Mutations in a nanobody designed against a phage head-tail connector protein

Target, phage head-tail connector protein: MDMIELFKASVPEENSEELIMQYLDTAQSIILAHRFPFGTDRTEVEPQYKGLQLRIAIDLYNKRGAEGEKAHSENGVSRTYESSWVSQQLLDEIVPKAEVL

Starting nanobody, numbered sequentially along the chain: QVQLVESGGGLVQPGGSLRLSCAASGSIAGMISVGWYRQAPGEQRESVASMLGNGITNYADSVKGRFTISRDNAKNTVALQMNSLKPEDTAVYYCHALEERNYEFYQYWGQGTQVTVSS

The two are predicted to dock like this:
Amino acid sequence: MDMIELFKASVPEENSEELIMQYLDTAQSIILAHRFPFGTDRTEVEPQYKGLQLRIAIDLYNKRGAEGEKAHSENGVSRTYESSWVSQQLLDEIVPKAEVL
Amino acid sequence: QVQLVESGGGLVQPGGSLRLSCAASGSIAGMISVGWYRQAPGEQRESVASMLGNGITNYADSVKGRFTISRDNAKNTVALQMNSLKPEDTAVYYCHALEERNYEFYQYWGQGTQVTVSS
Repeated sequence: MDMIELFKASVPEENSEELIMQYLDTAQSIILAHRFPFGTDRTEVEPQYKGLQLRIAIDLYNKRGAEGEKAHSENGVSRTYESSWVSQQLLDEIVPKAEVL
Repeated sequence: QVQLVESGGGLVQPGGSLRLSCAASGSIAGMISVGWYRQAPGEQRESVASMLGNGITNYADSVKGRFTISRDNAKNTVALQMNSLKPEDTAVYYCHALEERNYEFYQYWGQGTQVTVSS
């Protein structure tokens, strides 16, 4: 299942695949940070977190409505910014795991 | 498994209105999104309107201000009110639902209903 197409199903106004991938990548980083609070070499979420990745990406997109969805601007240090914008209920679905690096 | 059946399509003059309805055979509460796609002849199917589980709606730029999506979870129906219709709105309209279940994504599609706006 193509995650970009699934995102577009929920956000019909967004046609930029590059921007969609930015939201999906941000959601992935947020999940990995909460899943492995002591660090990880992983670059992708585990299969059981793919659904949450999509939902977090959509949540991020919709909560920035004051920014004008077509002209989203990223200024860098997004990891702190994006975590503060994500609904706590979504973050609570992440079960922390200790992983030896 | 959810089956979706659309109704309400037809022929309408430019500037007219139509209301599409989609009846679901099961619960649509808990879907990631429910919504409408359309496909014009020779074009790709495109998402037109969606409603998330929390009620937030999203629309394609080409229909904003003219189309309104609504949902009734108790009746398992989704509707699309289409106002100020234009010839470029001519398409087959499909009801769509997106579900995540057991770590997998499922998409459900209706058979489609034709909307024709005469030029």

All structures and effects described here were predicted by computation, and none was tested experimentally.

1. On this prediction, S33R with S50D would make binding much weaker. The binder's Ser33 (CDR1) had hydrogen-bonded to target Ser10, and its Ser50 (CDR2) had bonded to the backbone of that residue while lying against Pro12. The mutant could not be placed reliably on the target. Larger, charged side chains may have disrupted these close polar contacts, although either mutation could have been responsible. Both serines were retained.

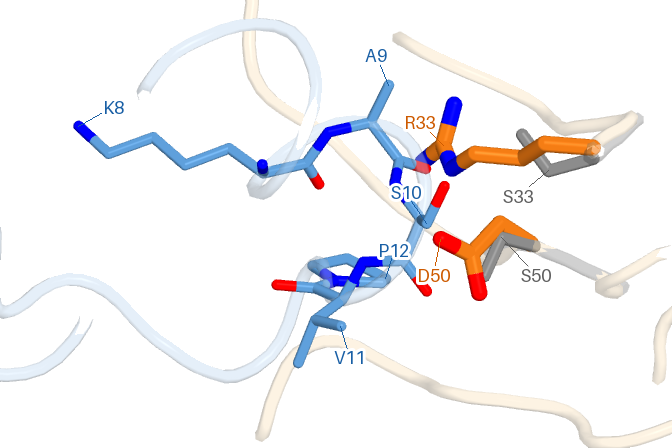
S33R and S50D laid onto the earlier pose near target Ala9, Ser10 and Pro12, with old side chains in gray, new ones in orange and target residues in blue. In every panel, a dashed line is a polar contact in that particular model; the discussion ignores those that don't recur across predictions.

2. The reading for Y103D was probably no real difference in predicted affinity. The binder's Tyr103, in CDR3, rested against target Gln48, and aspartate did the same. This contact apparently did not need an aromatic ring. With nothing gained, the starting sequence remained the working design.

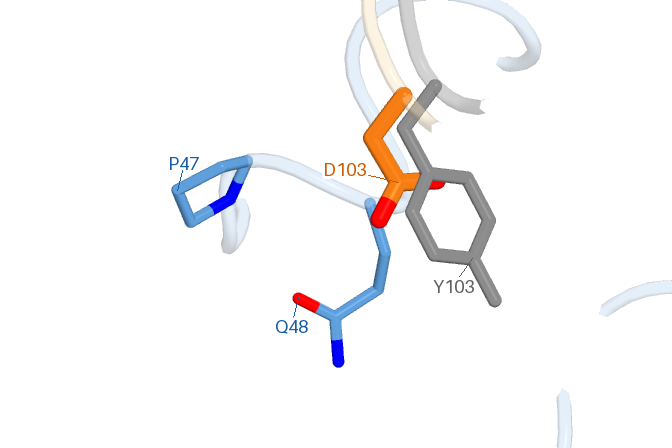
Y103D beside target Pro47 and Gln48.

3. For the N58T mutant, the predicted strength of binding shrank. Asn58, in the binder's CDR2, had lain against Pro12 and Glu13 in a target loop, and the mutant had no dependable binding position. Threonine is shorter and branches close to the backbone, so it may have followed this loop less well than the asparagine amide. Asn58 was kept.

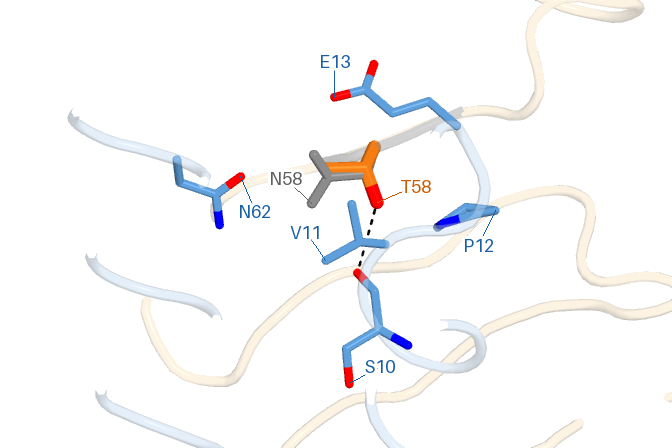
N58T with target Ser10, Val11, Pro12, Glu13 and Asn62.

4. As modelled, G53D would leave binding about the same. Gly53, in the binder's CDR2, had no consistent contact with the target, and the new aspartate only grazed target Arg55. Opposite charges can attract, but this pair was probably too loosely associated to matter. The mutation was not adopted.

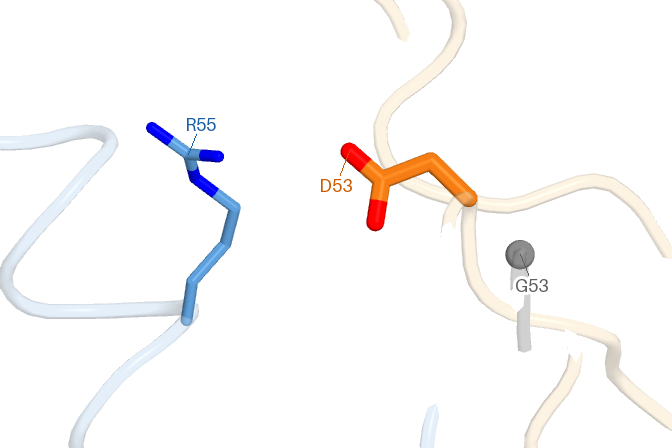
G53D near target Arg55.

5. The assessment of Y59T was probably no real change in computed affinity. The binder's Tyr59 (CDR2) brushed target Pro12 and Glu13, and threonine made the same marginal contacts. The ring therefore seemed to contribute little to the interface. The working design was unchanged.

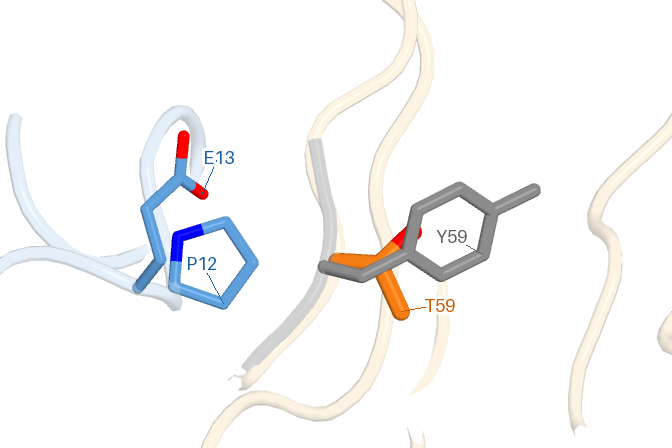
Y59T near target Pro12 and Glu13.

6. For the mutant combining L52F and F105L, the predicted strength of binding persisted. At binder position 52 in CDR2, phenylalanine kept the leucine's contact with target Ile58 and added one with Arg55. In CDR3, Phe105 had nestled among target Met1, Met3, Leu6, Lys50, Gly51 and Leu54, whereas the smaller leucine reached only Met1 and Gly51. A gain at one site may have offset a loss at the other, or both hydrophobic substitutions may have been neutral. Neither was carried forward.

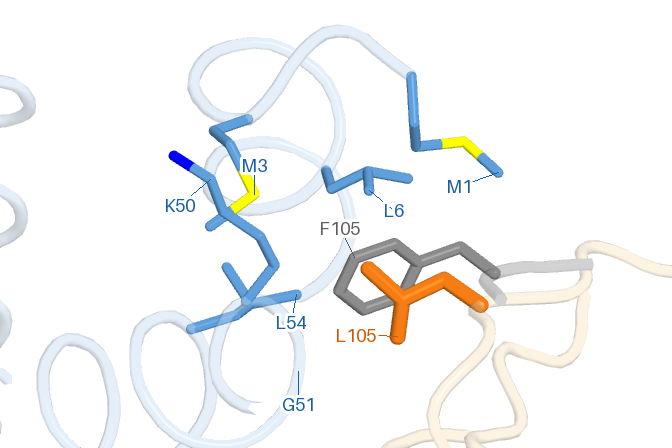
F105L among target Met1, Met3, Leu6, Lys50, Gly51 and Leu54.

7. On this prediction, I56L with F105Y would weaken binding greatly. The binder's Ile56 (CDR2) had lain against target Asn62, and Phe105 had occupied the largely nonpolar patch around target Met3, Leu6 and Leu54. No reliable complex was obtained for the mutant. The tyrosine hydroxyl may have been buried without a hydrogen-bond partner, but an effect of the altered branching at position 56 could not be excluded. Both mutations were discarded.

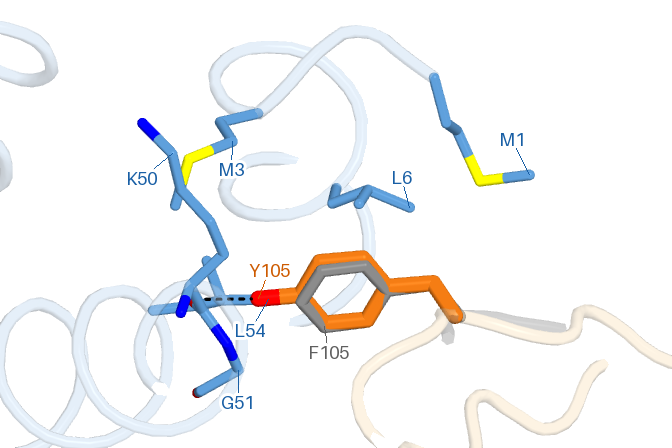
F105Y with target Met1, Met3, Leu6, Lys50, Gly51 and Leu54.

8. The reading for S50F was probably a large loss in predicted affinity. The binder's Ser50 had sat close to target Ser10 and Pro12, hydrogen-bonded to the Ser10 backbone, and the mutant's placement was uncertain. A phenyl ring cannot form that bond and was probably too bulky for the space. Ser50 was kept.

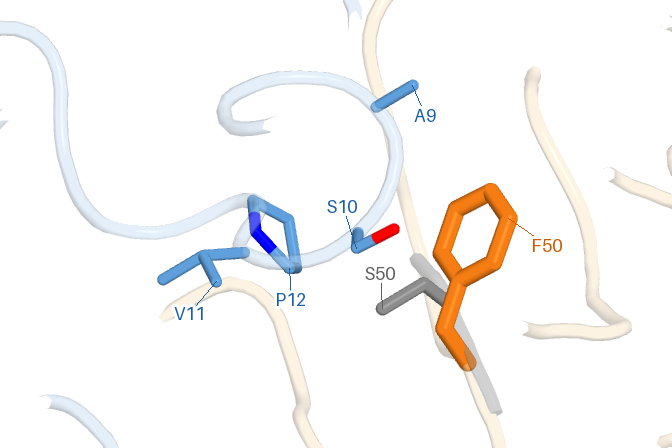
S50F beside target Ala9, Ser10, Val11 and Pro12.

9. For the mutant carrying L52W and Y103P, the predicted strength of binding fell sharply. The binder's Leu52 had contacted target Ile58 and its Tyr103 had contacted Gln48, but the mutant could not be positioned with confidence. Tryptophan may have exceeded the room that had accommodated phenylalanine, or proline may have distorted the CDR3 backbone. The two effects were not separated, and the working design stayed as it was.

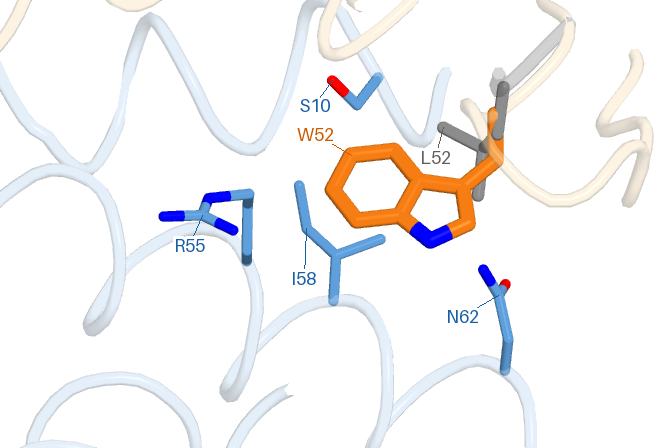
L52W with target Ser10, Arg55, Ile58 and Asn62.

10. As modelled, Y103S would make binding essentially no different. The contact between the binder's Tyr103 and target Gln48 gave way to glancing contacts with Pro47 and Gln48. Together with the aspartate result, this suggested that the side chain at position 103 supplied little of the binding energy. Tyrosine was retained.

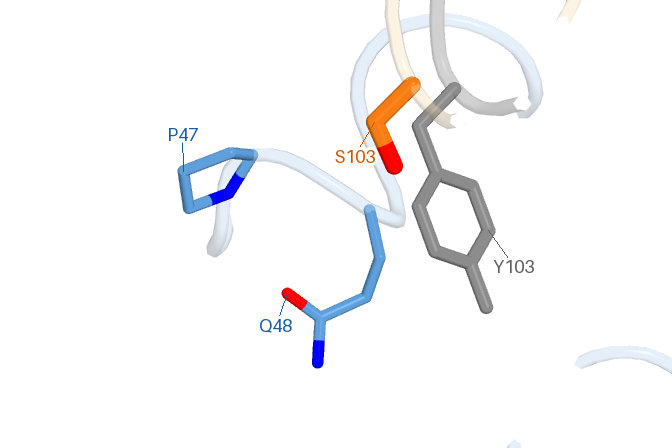
Y103S near target Pro47 and Gln48.

11. The assessment of S50T was probably a loss in computed affinity. Threonine preserved the hydroxyl with which the binder's Ser50 had bonded to the backbone of target Ser10, yet no trustworthy binding position emerged. The penalty was smaller than for phenylalanine, but it suggested that even an extra methyl group fitted poorly beside target Ser10 and Pro12. The mutation was rejected.

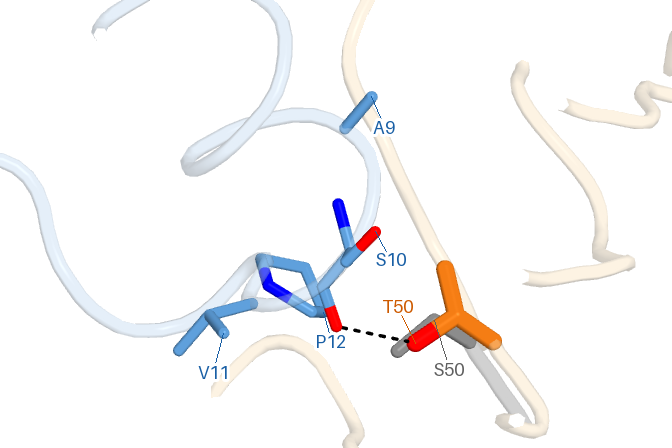
S50T beside target Ala9, Ser10, Val11 and Pro12.

12. For the mutant combining L98I and E100D, both in CDR3, the predicted strength of binding grew. The binder's Ile98 lay against target Leu6, as leucine had. Asp100 kept the glutamate's contact with target Gly51 but lost its salt bridge to Arg55, and Ser47 in the binder's framework gained a close contact with target Ala9. The nanobody may have settled more snugly, although the contacts did not clearly explain the gain and neither mutation could be credited alone. The salt bridge was evidently dispensable in this combination. This mutant became the working design.

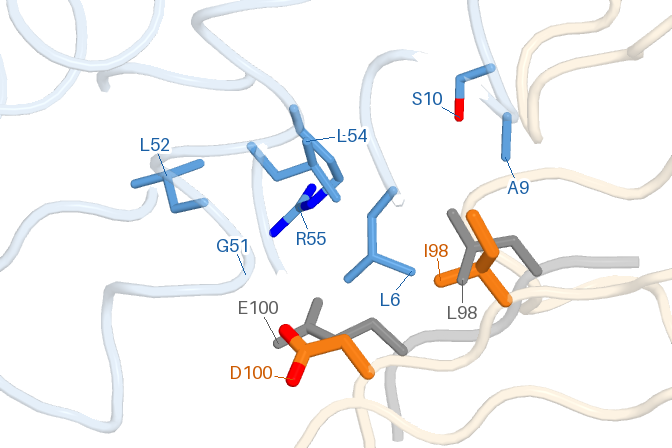
L98I and E100D with target Leu6, Ala9, Ser10, Gly51, Leu54 and Arg55.

13. On this prediction, I56T would make binding stronger. In the working design, the binder's Ile56 only skimmed target Asn62, and threonine did likewise, so the contacts did not account for the improvement. A smaller, more polar side chain may simply have suited a partly exposed position beside an amide. Thr56 was carried forward with Ile98 and Asp100.

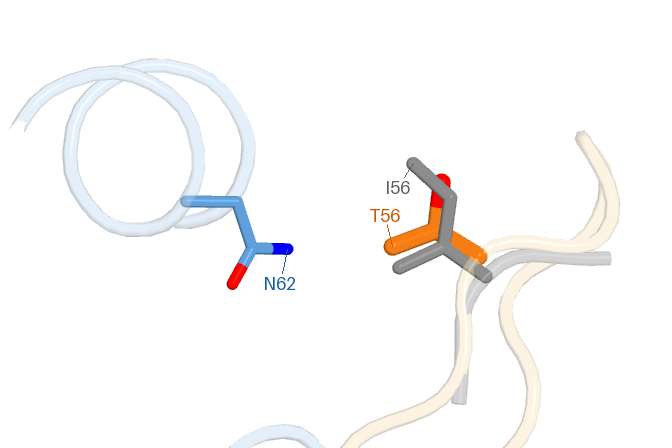
I56T near target Asn62.

14. The reading for I98L with F105E was probably a large loss in predicted affinity. The binder's Ile98 had contacted target Leu6, and Phe105 had covered the patch that included Met1, Met3, Leu6 and Leu54. The mutant had no reliable placement. Because Leu98 had been accommodated in the starting design, the likelier cause was the cost of putting a charged glutamate among nonpolar residues, even with target Lys50 nearby. That mutation was not tested alone, and neither was kept.

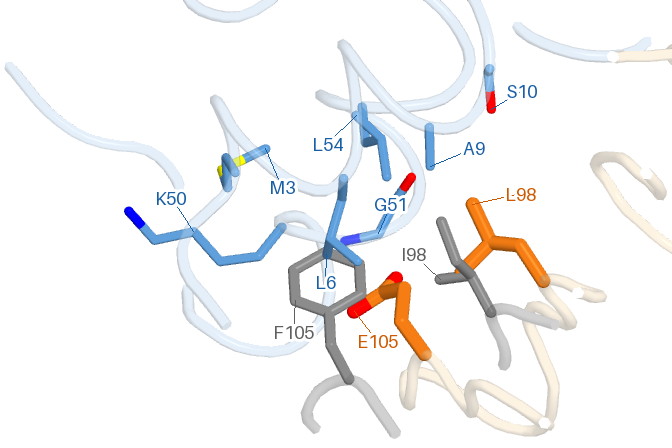
I98L and F105E with target Met3, Leu6, Ala9, Ser10, Lys50, Gly51 and Leu54.

15. For the mutant carrying I32R and S50E, the predicted strength of binding dropped steeply. The binder's Ile32 (CDR1) had rested on target Leu54 and Arg55, and Ser50 had bonded to the Ser10 backbone. The mutant was modelled in a different pose, with Arg32 against target Pro96 and Glu50 just reaching Val95. Repulsion from target Arg55 or crowding at Ser10 could each have disfavored the original arrangement. Both mutations were discarded.

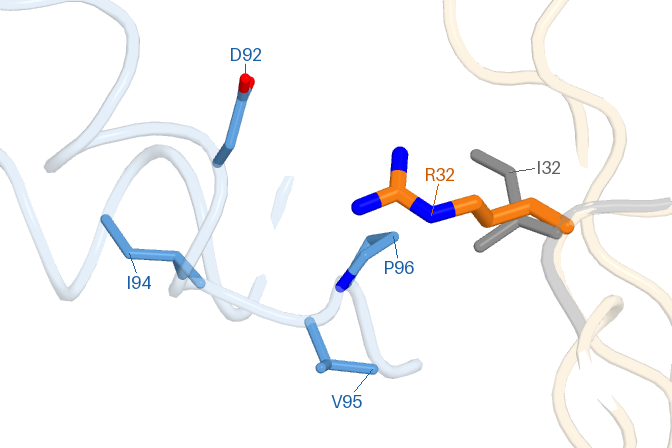
I32R near target Asp92, Ile94, Val95 and Pro96, with the old binder laid onto the new pose.

16. As modelled, N102G would make binding weaker. Asn102, in the binder's CDR3, had no persistent target contact, and glycine made only fleeting ones with target Pro47 and Gln48. These contacts did not explain the loss. Glycine allows more backbone freedom and may have loosened the loop that presented Phe105. Asn102 was retained.

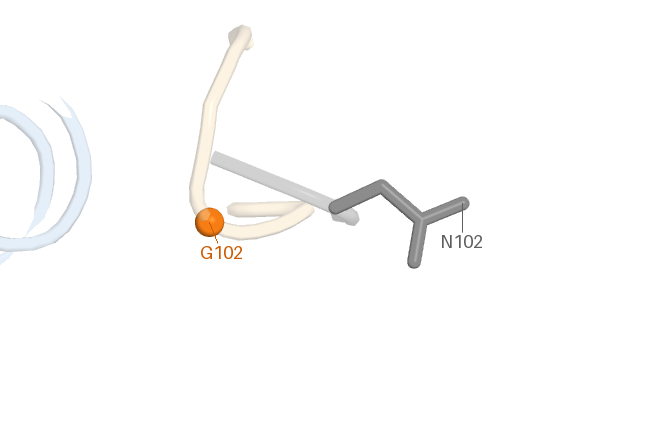
N102G, with no target residue close enough to be drawn.

17. The assessment of I98Y was probably a gain in computed affinity. The binder's Ile98 had contacted only target Leu6, whereas tyrosine lay against Leu6, Ala9 and Leu54 and hydrogen-bonded to both Ser10 and the Leu6 backbone. The ring appeared to fill nonpolar space while its hydroxyl found polar partners. Elsewhere, the binder's Asn58 gained a hydrogen bond to the target's Ser10 backbone but lost its bond to Glu13 and its contact with Val11, and the binder's Ile32 lost contact with Leu54. Tyr98 joined Thr56 and Asp100 in the working design.

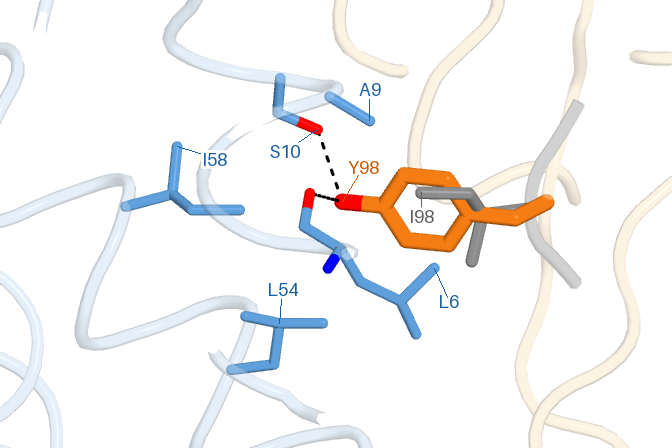
I98Y with target Leu6, Ala9, Ser10, Leu54 and Ile58.

18. For N102G, now made in the Tyr98 background, the predicted strength of binding shrank. Glycine again grazed target Pro47 and Gln48, where asparagine had made no lasting contact. This time the binder also lost the hydrogen bond from Ser33 to target Ser10 and the contact between Phe105 and target Met1. These indirect losses were consistent with a role for Asn102 in shaping CDR3, and it was kept.

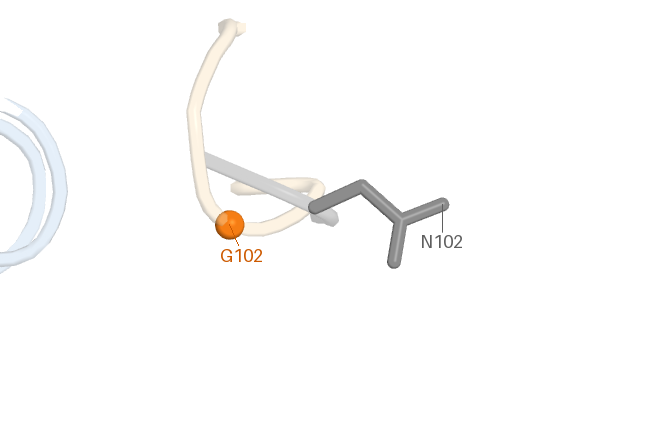
N102G in the Tyr98 background, with no target residue near enough to be drawn.

19. On this prediction, Y103D would make no real difference to binding of the working design. The binder's Tyr103 now rested against both target Pro47 and Gln48, and aspartate preserved these contacts. As in the starting design, the site seemed indifferent to the exchange of a ring for a small acidic group. The mutation was not adopted.

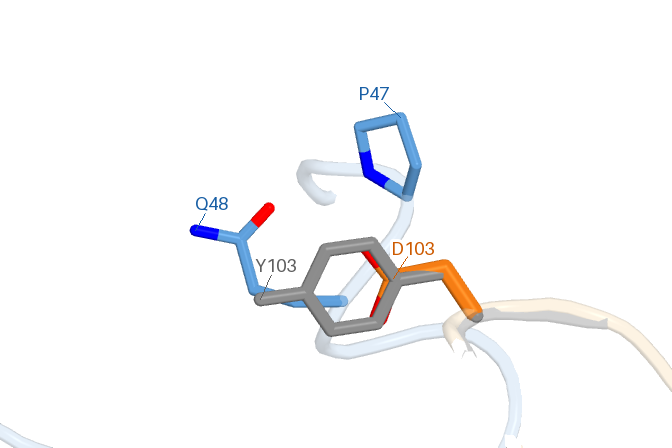
Y103D in the Tyr98 background, beside target Pro47 and Gln48.

The best design overall was the one reached with mutant 17, which differed from the start by I56T, L98Y and E100D. It was predicted to bind far better than the starting nanobody, and its interface was modelled with confidence.

Final design: QVQLVESGGGLVQPGGSLRLSCAASGSIAGMISVGWYRQAPGEQRESVASMLGNGTTNYADSVKGRFTISRDNAKNTVALQMNSLKPEDTAVYYCHAYEDRNYEFYQYWGQGTQVTVSS

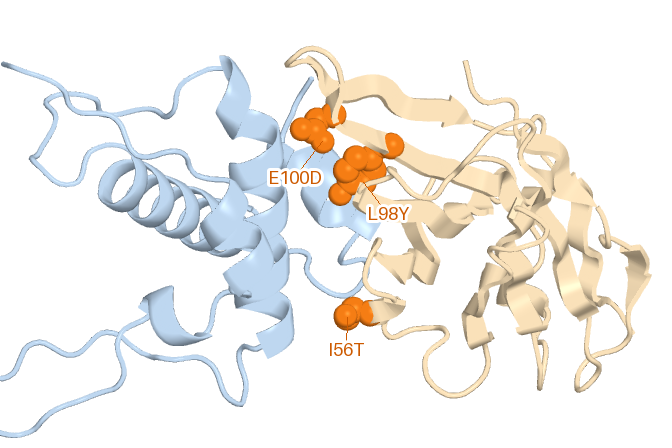
The whole final complex, with the target in pale blue, the binder in pale orange and the side chains that differ from the start as orange spheres.

Overall, the predictions favored a binder that covered the target's nonpolar patch with hydrophobic CDR3 side chains. Tyrosine was the best residue tried at binder position 98, combining contacts to target Leu6, Ala9 and Leu54 with hydrogen bonds. Phe105 spanned target Met1, Met3, Leu6, Gly51 and Leu54, with the binder's Gln107 alongside. Leucine was tolerated at 105 when paired with L52F, whereas double mutants containing tyrosine or glutamate there fared far worse.

Around target Ala9 and Ser10, the predictions favored small polar side chains. The binder's Ser33, Ser47, Ser50 and Asn58 all formed hydrogen bonds there, mostly to the target backbone, and framework Tyr37 lay against Ala9. Every mutant that replaced Ser50 was predicted to bind less well, as was the one that replaced Asn58. Nearby, the binder's Ile32 and Leu52 offered nonpolar surfaces to target Arg55 and Ile58. Threonine was preferred to isoleucine at binder position 56, and Asp100 served without a salt bridge, while the substitutions tested singly at 53, 59 and 103 made little difference. The predictions argued against added bulk at 50 and glycine at 102 and, less certainly because they came in pairs, against arginine at 32 or 33, tryptophan at 52, proline at 103 and polar groups at 105.